# Editing an antibody against a secondary thiamine-phosphate synthase enzyme

The target was a secondary thiamine-phosphate synthase enzyme from Halobacteria: MPTNRFTVSTDDRLSVVDITERVRDAIPEDAEGTCTVFVRHTTAGITVNEAEPRLLGDLGDALGDLIPDSGWDHDELDGNADSHVRAMFVGPSETIPVRDGDLDMGTWQSVLFVDCDGPRERAVDVVVTD

The starting antibody Fv, with its heavy chain (HC) and light chain (LC) each numbered sequentially: VH: QVQLQESGPGLVKPSETLSLTCTVSGFSLRIYNAHWVRQAPGKGLEWLGVIDSDGYTYYNTPFTSRLTISVDTSKNQFSLKLSSVTAADTAVYYCARSQQLSFDHWGQGTLVTVSS VL: EIVLTQSPDFQSVTPKEKVTITCRASQSIYDSLHWYQQKPDQSPKLLIKHATTLNSGIPSRFSGSGSGTDFTLTINSLEAEDAATYYCQQSYILPYTFGQGTKLEIK

Predicted structure:
Amino acid sequence: MPTNRFTVSTDDRLSVVDITERVRDAIPEDAEGTCTVFVRHTTAGITVNEAEPRLLGDLGDALGDLIPDSGWDHDELDGNADSHVRAMFVGPSETIPVRDGDLDMGTWQSVLFVDCDGPRERAVDVVVTD
Amino acid sequence: QVQLQESGPGLVKPSETLSLTCTVSGFSLRIYNAHWVRQAPGKGLEWLGVIDSDGYTYYNTPFTSRLTISVDTSKNQFSLKLSSVTAADTAVYYCARSQQLSFDHWGQGTLVTVSS
Amino acid sequence: EIVLTQSPDFQSVTPKEKVTITCRASQSIYDSLHWYQQKPDQSPKLLIKHATTLNSGIPSRFSGSGSGTDFTLTINSLEAEDAATYYCQQSYILPYTFGQGTKLEIK
Repeated sequence: MPTNRFTVSTDDRLSVVDITERVRDAIPEDAEGTCTVFVRHTTAGITVNEAEPRLLGDLGDALGDLIPDSGWDHDELDGNADSHVRAMFVGPSETIPVRDGDLDMGTWQSVLFVDCDGPRERAVDVVVTD
Repeated sequence: QVQLQESGPGLVKPSETLSLTCTVSGFSLRIYNAHWVRQAPGKGLEWLGVIDSDGYTYYNTPFTSRLTISVDTSKNQFSLKLSSVTAADTAVYYCARSQQLSFDHWGQGTLVTVSS
Repeated sequence: EIVLTQSPDFQSVTPKEKVTITCRASQSIYDSLHWYQQKPDQSPKLLIKHATTLNSGIPSRFSGSGSGTDFTLTINSLEAEDAATYYCQQSYILPYTFGQGTKLEIK
């Protein structure tokens, strides 16, 4: 299976980044099947949602507001338990239909990378299977 | 003050394993990605691989069967092992960190010579 | 893998001259291109990141331009200390790759 890997650099603790074009660039011309976008990090995730700038900000704010920064037993080890909990709600991957070499998504859908423990450089895998 | 410093034997026999350590200070290997880059005498720079802040590695294609990069965050160190070396592996070896996808700090480099 | 081809391989230059070095990528890498300077017996030094952004502490006579596949490093009013080898590097996709280098010497 062809695998494309790229790195996303984030500037903030909680960041939502539109990576749709990077994912498109990894899809072979005329490909048919599915595309899996996966992060190899326990403090980051992938989701599909609208890439409107105000909404991207709202998504980050919601993760910050709903999951407290402190009060977690895991913080006795690493001090970033909140980042792991936030990433769990996002999930590490999305699988998207591929048709005629492109992502077969709705008009308002974008592939979003969510960093829950930034700023960081994070690896994203794109795997296309027919 | 961000610093990286390579250490290890300067001479390695053919077919043996080249082993280097990079000791870092002024930043955390739990946050920054760390890289090995080498340069054969009179030649250009060659990226060898990376260990990311979560401990995952990616190796340049020619090295996937011979290269191991590892990290010990408690010692502020990451390491390189290159097995089955030949004279073609003679080079100055650099460790470097990346930020914003570029190599913003480098070690001073250490020459490793592969010779009988 | 993305191949970066620099031009020229070597250039003999005069102080105060404008110098241009090019880097061509084998496919579009957008702005994911960085420039380094390496003086003899020294480690590489980051000059330009993301094609155009001058790294902190680098003299303003250095500038970068380009996007996609064609990139340029420019040294306005060359100084003697700029005699070095210059490398481009892409970070668009793993594995990262370097250009073959451009050596500048002072006449």

Every structure and effect described here was computed by a prediction model rather than measured.

## HC L101G

According to the prediction, the HC L101G variant bound the target far worse than the starting design. This CDR-H3 leucine had rested against target T7, S9 and E121 while its backbone hydrogen-bonded to E121. With glycine, the model could not place the antibody reliably. Glycine removes the side chain and loosens the backbone, so both packing and loop shape may have suffered.

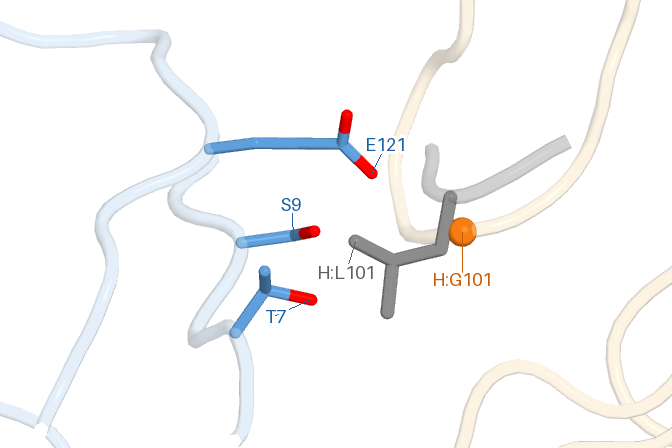
HC L101G beside target T7, S9 and E121, with the old side chain in gray, the new residue in orange and the target in blue. Each close-up shows one of several predicted models, with close polar atoms joined by dashes; the text goes by what most predictions agree on, which may be fewer bonds.

## LC I93D

Relative to the starting design, LC I93D made the predicted interaction neither appreciably stronger nor weaker. In CDR-L3, aspartate traded packing against target N4 for a hydrogen bond to it and a salt bridge with target R22. Meanwhile, HC Q100 lost its backbone hydrogen bond to target E121. Gains and losses may have cancelled, and the edit was dropped.

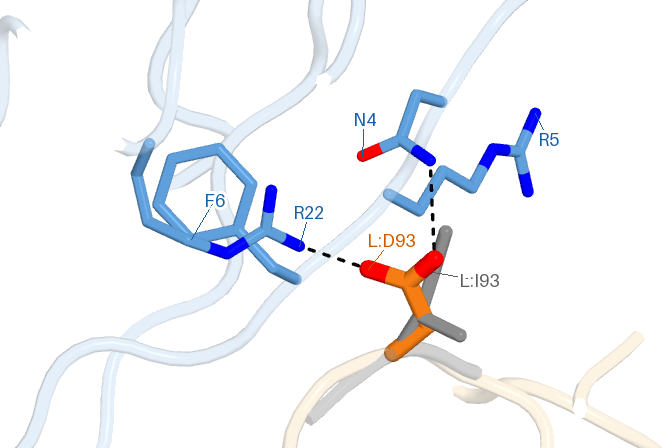
LC I93D with target N4, R5, F6 and R22.

## HC D54M/LC Y92K

In the model, HC D54M/LC Y92K made the antibody much worse at holding the target. HC D54, in CDR-H2, had formed salt bridges with target R120 and R122 and a hydrogen bond to H41. LC Y92, in CDR-L3, had hydrogen-bonded to target R22 and D25. No dependable binding arrangement emerged. Removing a complementary charge or putting lysine near an arginine could each have hurt.

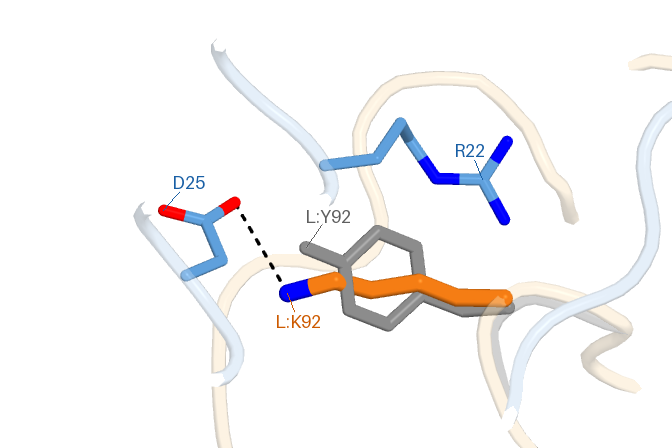
LC Y92K with target R22 and D25.

## LC L94D

All told, the LC L94D variant was predicted to bind more strongly, and it became the best design so far. This CDR-L3 position kept its packing and backbone-to-backbone hydrogen bond with target R5, while aspartate added a hydrogen bond to target T7. HC Y56 also engaged R5, although a few contacts elsewhere disappeared. A carboxylate plausibly suited these arginine and threonine neighbors better than leucine did.

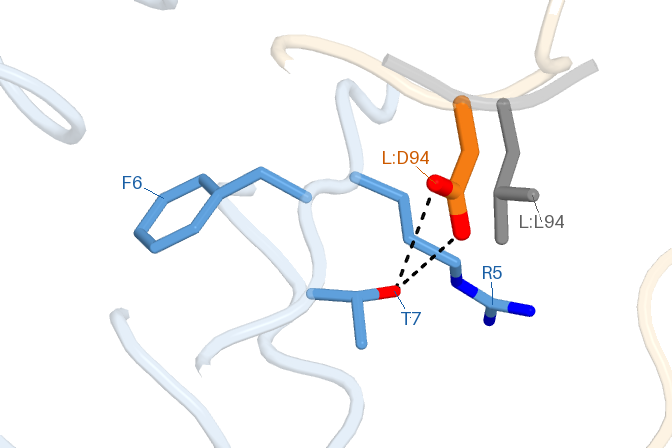
LC L94D with target R5, F6 and T7.

## HC R30Y/Q100Y

When HC R30Y/Q100Y was introduced into the best design so far, predicted binding declined. HC position 30, in CDR-H1, lost its backbone hydrogen bond to target R120 and now only grazed it. HC Y100, in CDR-H3, preserved the backbone bond to target E121, but HC Y56 let go of target R5. Neither new ring found a firm contact to offset those losses.

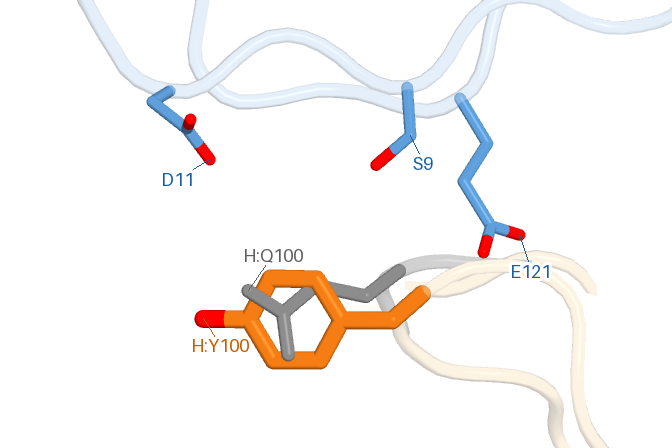
HC Q100Y with target S9, D11 and E121.

## HC Y56E/LC D94L

According to the prediction, the HC Y56E/LC D94L variant bound about as well as the best design so far. In CDR-H2, glutamate gave up tyrosine's contacts with target R5 and A123 but formed a salt bridge with R40. Restoring LC L94 removed the hydrogen bond to target T7. The new charge pair may have compensated for that reversion, but neither edit was kept.

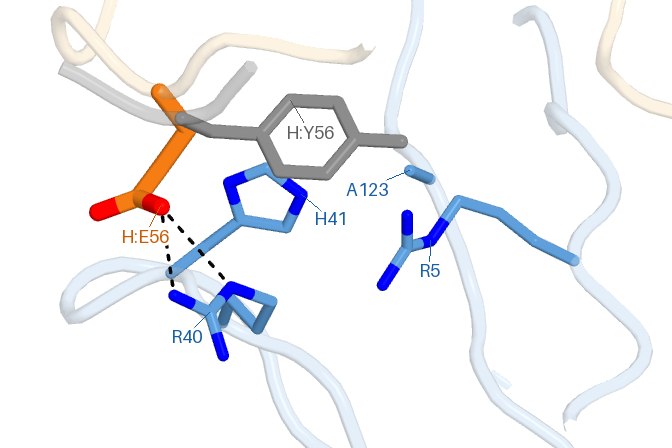
HC Y56E with target R5, R40, H41 and A123.

## HC L101H

Relative to the best design so far, HC L101H made the modelled interaction far weaker. Leucine's fit against target T7, S9 and E121 gave way to an uncertain complex. Histidine is sizeable but flat and polar, which suggests that bulk alone could not replace leucine.

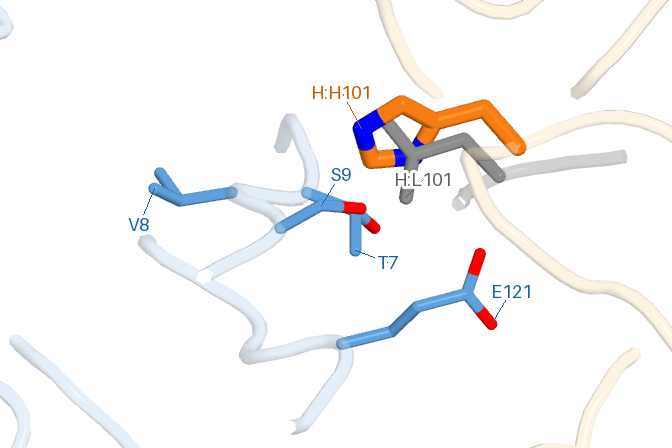
HC L101H with target T7, V8, S9 and E121.

## HC S53G/LC Y30W

By the model's estimate, HC S53G/LC Y30W left the antibody about as good at holding the target, and the pair was set aside. Both original residues had made only glancing contacts. Glycine in CDR-H2 lost touch with target R120, while tryptophan in CDR-L1 leaned against target E21. Target R120 gained a salt bridge with HC D54 but lost its hydrogen bond with HC R30, perhaps an even trade.

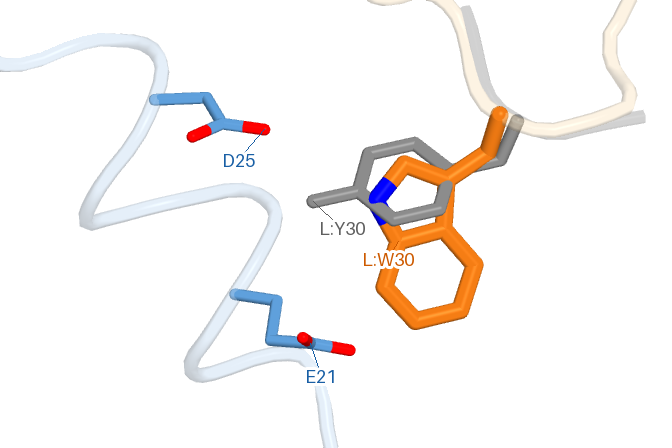
LC Y30W with target E21 and D25.

## HC Q100Y/L101M

Overall, the HC Q100Y/L101M variant was predicted to bind far more weakly. Both original residues had held target E121 through their backbones, and the edited antibody could not be docked convincingly. Since HC Q100Y had earlier left the complex intact, suspicion fell on methionine, which is hydrophobic but lacks leucine's branching. It was not tested alone, however.

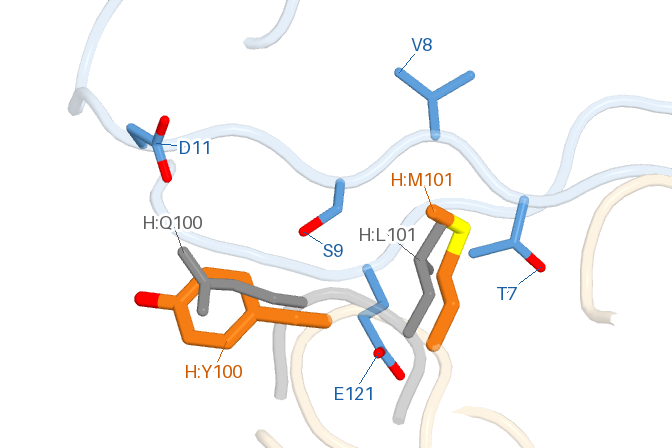
HC Q100Y/L101M with target T7, S9, D11 and E121.

## LC Y30D

When LC Y30D was introduced, predicted binding held roughly steady. Tyrosine had merely brushed target E21 and D25, and aspartate made no lasting contact. There was apparently little to lose here, and tyrosine stayed.

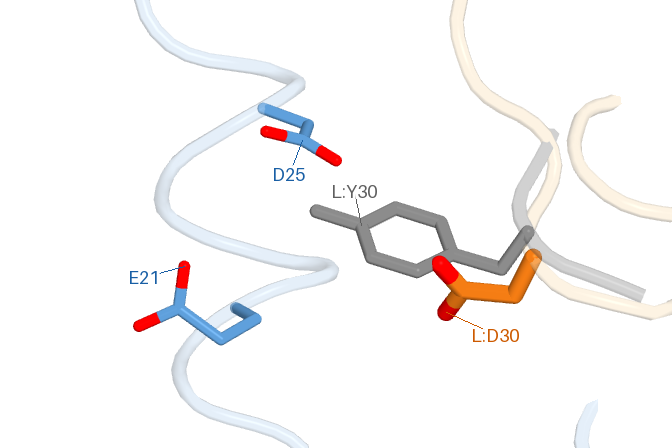
LC Y30D with target E21 and D25.

## HC S98K

According to the prediction, the HC S98K variant bound far worse than the best design so far. This CDR-H3 serine had hydrogen-bonded to target E121. Although lysine offered a complementary charge, the model found no reliable way to seat the antibody. The long side chain may simply have lacked room.

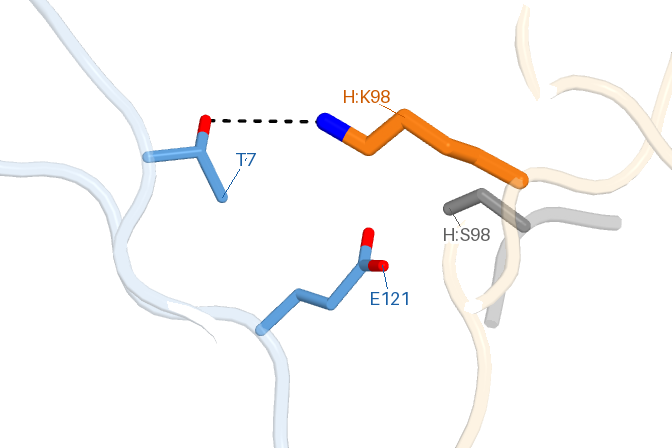
HC S98K with target T7 and E121.

## HC S98T/LC S32Y

Relative to the best design so far, HC S98T/LC S32Y made the predicted interaction stronger, and both edits were carried forward with LC L94D. Threonine retained a small hydroxyl side chain and the hydrogen bond to target E121. In CDR-L1, tyrosine lay against target R22, where serine had made no steady contact, while HC Y56 lost its hold on target R5. Aromatic rings often pack well against arginine, but neither edit could be credited alone.

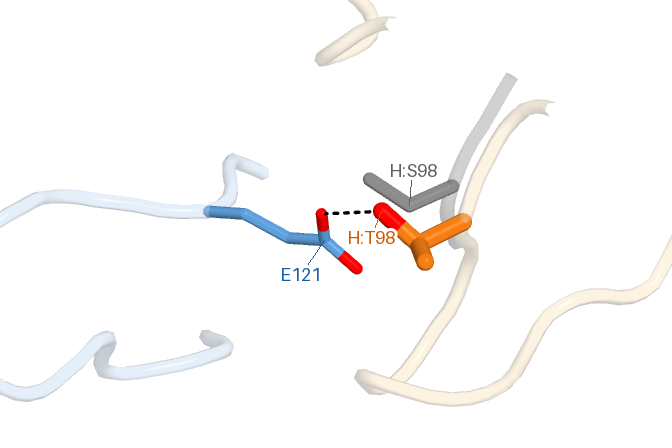
HC S98T with target E121.

## HC Q100L/LC D94I

In the prediction, HC Q100L/LC D94I made the antibody much worse at holding the target. HC L100 kept the backbone bond to target E121, and LC I94 kept the backbone bond and packing with target R5. Small shifts elsewhere did not explain so large a drop. Replacing polar side chains with hydrophobic ones beside charged residues was one possible cause.

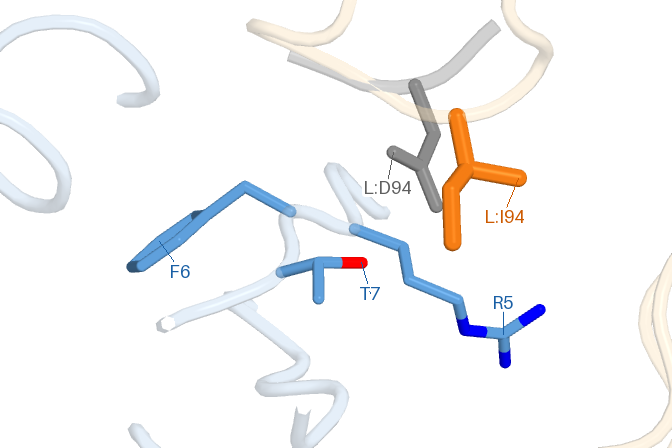
LC D94I with target R5, F6 and T7.

## LC I93P/D94L

All told, the LC I93P/D94L variant bound more weakly in the model. Proline, like isoleucine before it, only skimmed the target, and leucine maintained the contacts with target R5. The contacts thus offered little explanation. Proline may have constrained CDR-L3, or the loss of negative charge near R5 may have mattered.

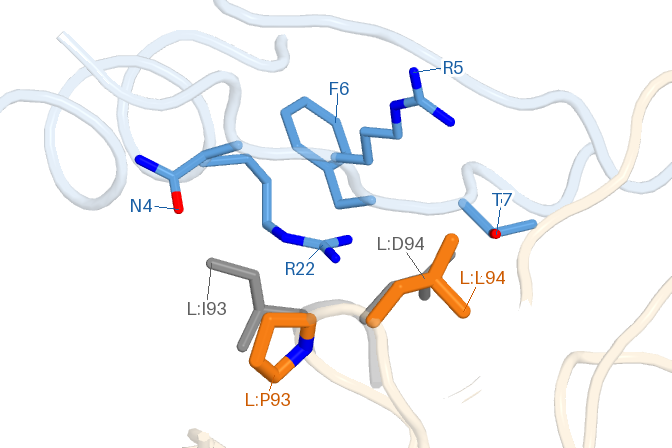
LC I93P/D94L with target N4, R5, F6, T7 and R22.

## HC Y58H/L101R

When HC Y58H/L101R was introduced, predicted binding declined sharply. HC Y58, in CDR-H2, had rested against target R5, and HC L101 against target T7, S9 and E121. The new complex was too uncertain to interpret. The result echoed the other replacements of HC L101, though histidine could have contributed.

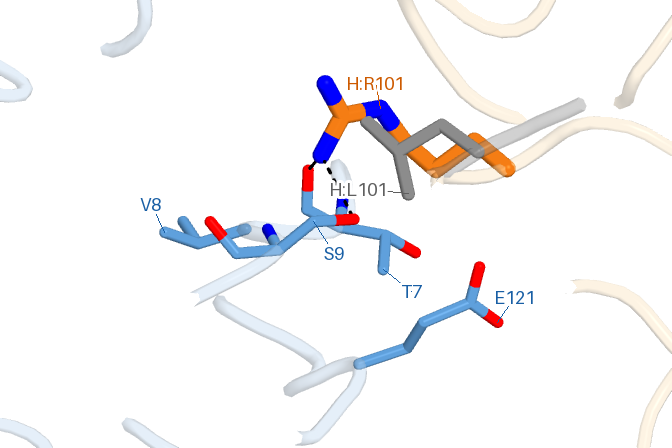
HC L101R with target T7, V8, S9 and E121.

## HC Y56N/Q99D

According to the prediction, the HC Y56N/Q99D variant bound better than the best design so far, and both edits were kept. Asparagine replaced packing against target R40 with a hydrogen bond to its backbone. HC Y58 gained packing against target R40 and A123, and HC D54 regained a salt bridge with target R122. In CDR-H3, HC D99 kept the backbone bond to target E121 but brought a like charge close to it. A better-seated CDR-H2 may have outweighed that repulsion, although the edits were never separated.

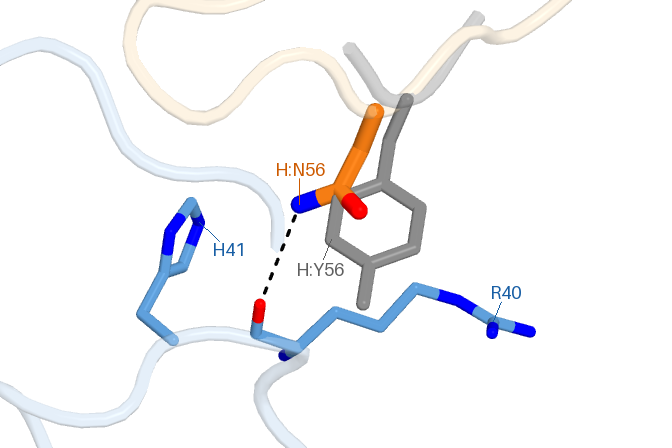
HC Y56N with target R40 and H41.

## The resulting design

The best design overall combined HC Y56N/S98T/Q99D with LC S32Y/L94D. It had a confidently modelled interface and was predicted to bind far better than the starting antibody.

Its sequence: VH: QVQLQESGPGLVKPSETLSLTCTVSGFSLRIYNAHWVRQAPGKGLEWLGVIDSDGNTYYNTPFTSRLTISVDTSKNQFSLKLSSVTAADTAVYYCARTDQLSFDHWGQGTLVTVSS VL: EIVLTQSPDFQSVTPKEKVTITCRASQSIYDYLHWYQQKPDQSPKLLIKHATTLNSGIPSRFSGSGSGTDFTLTINSLEAEDAATYYCQQSYIDPYTFGQGTKLEIK

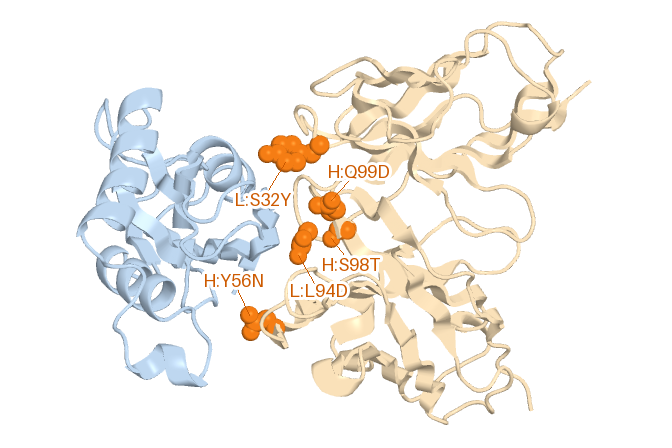
The whole final complex, with the target in pale blue, the antibody in pale orange and the side chains that differ from the start as orange spheres.

## What this target wants from a binder

The predictions favored a CDR-H3 that gripped target E121 through the backbone of HC residues 99 to 101, with a small hydroxyl side chain at HC 98 and leucine at HC 101. Around it, they favored partners for the target's arginines: aspartate at HC 54 for R120 and R122, tyrosines at LC 32 and 92 for R22, and tyrosine at HC 58 for R5 and R40. Asparagine at HC 56 suited the backbone of target R40. Aspartate at LC 94, which ended in a salt bridge with target R5, was the only edit to improve predicted binding on its own.

LC 30 tolerated quite different side chains, and LC 93 accepted aspartate. The predictions argued most clearly against replacing HC L101 or putting lysine at HC 98. Less directly, they also warned against hydrophobic residues at LC 94 and against giving up HC D54 and LC Y92 together.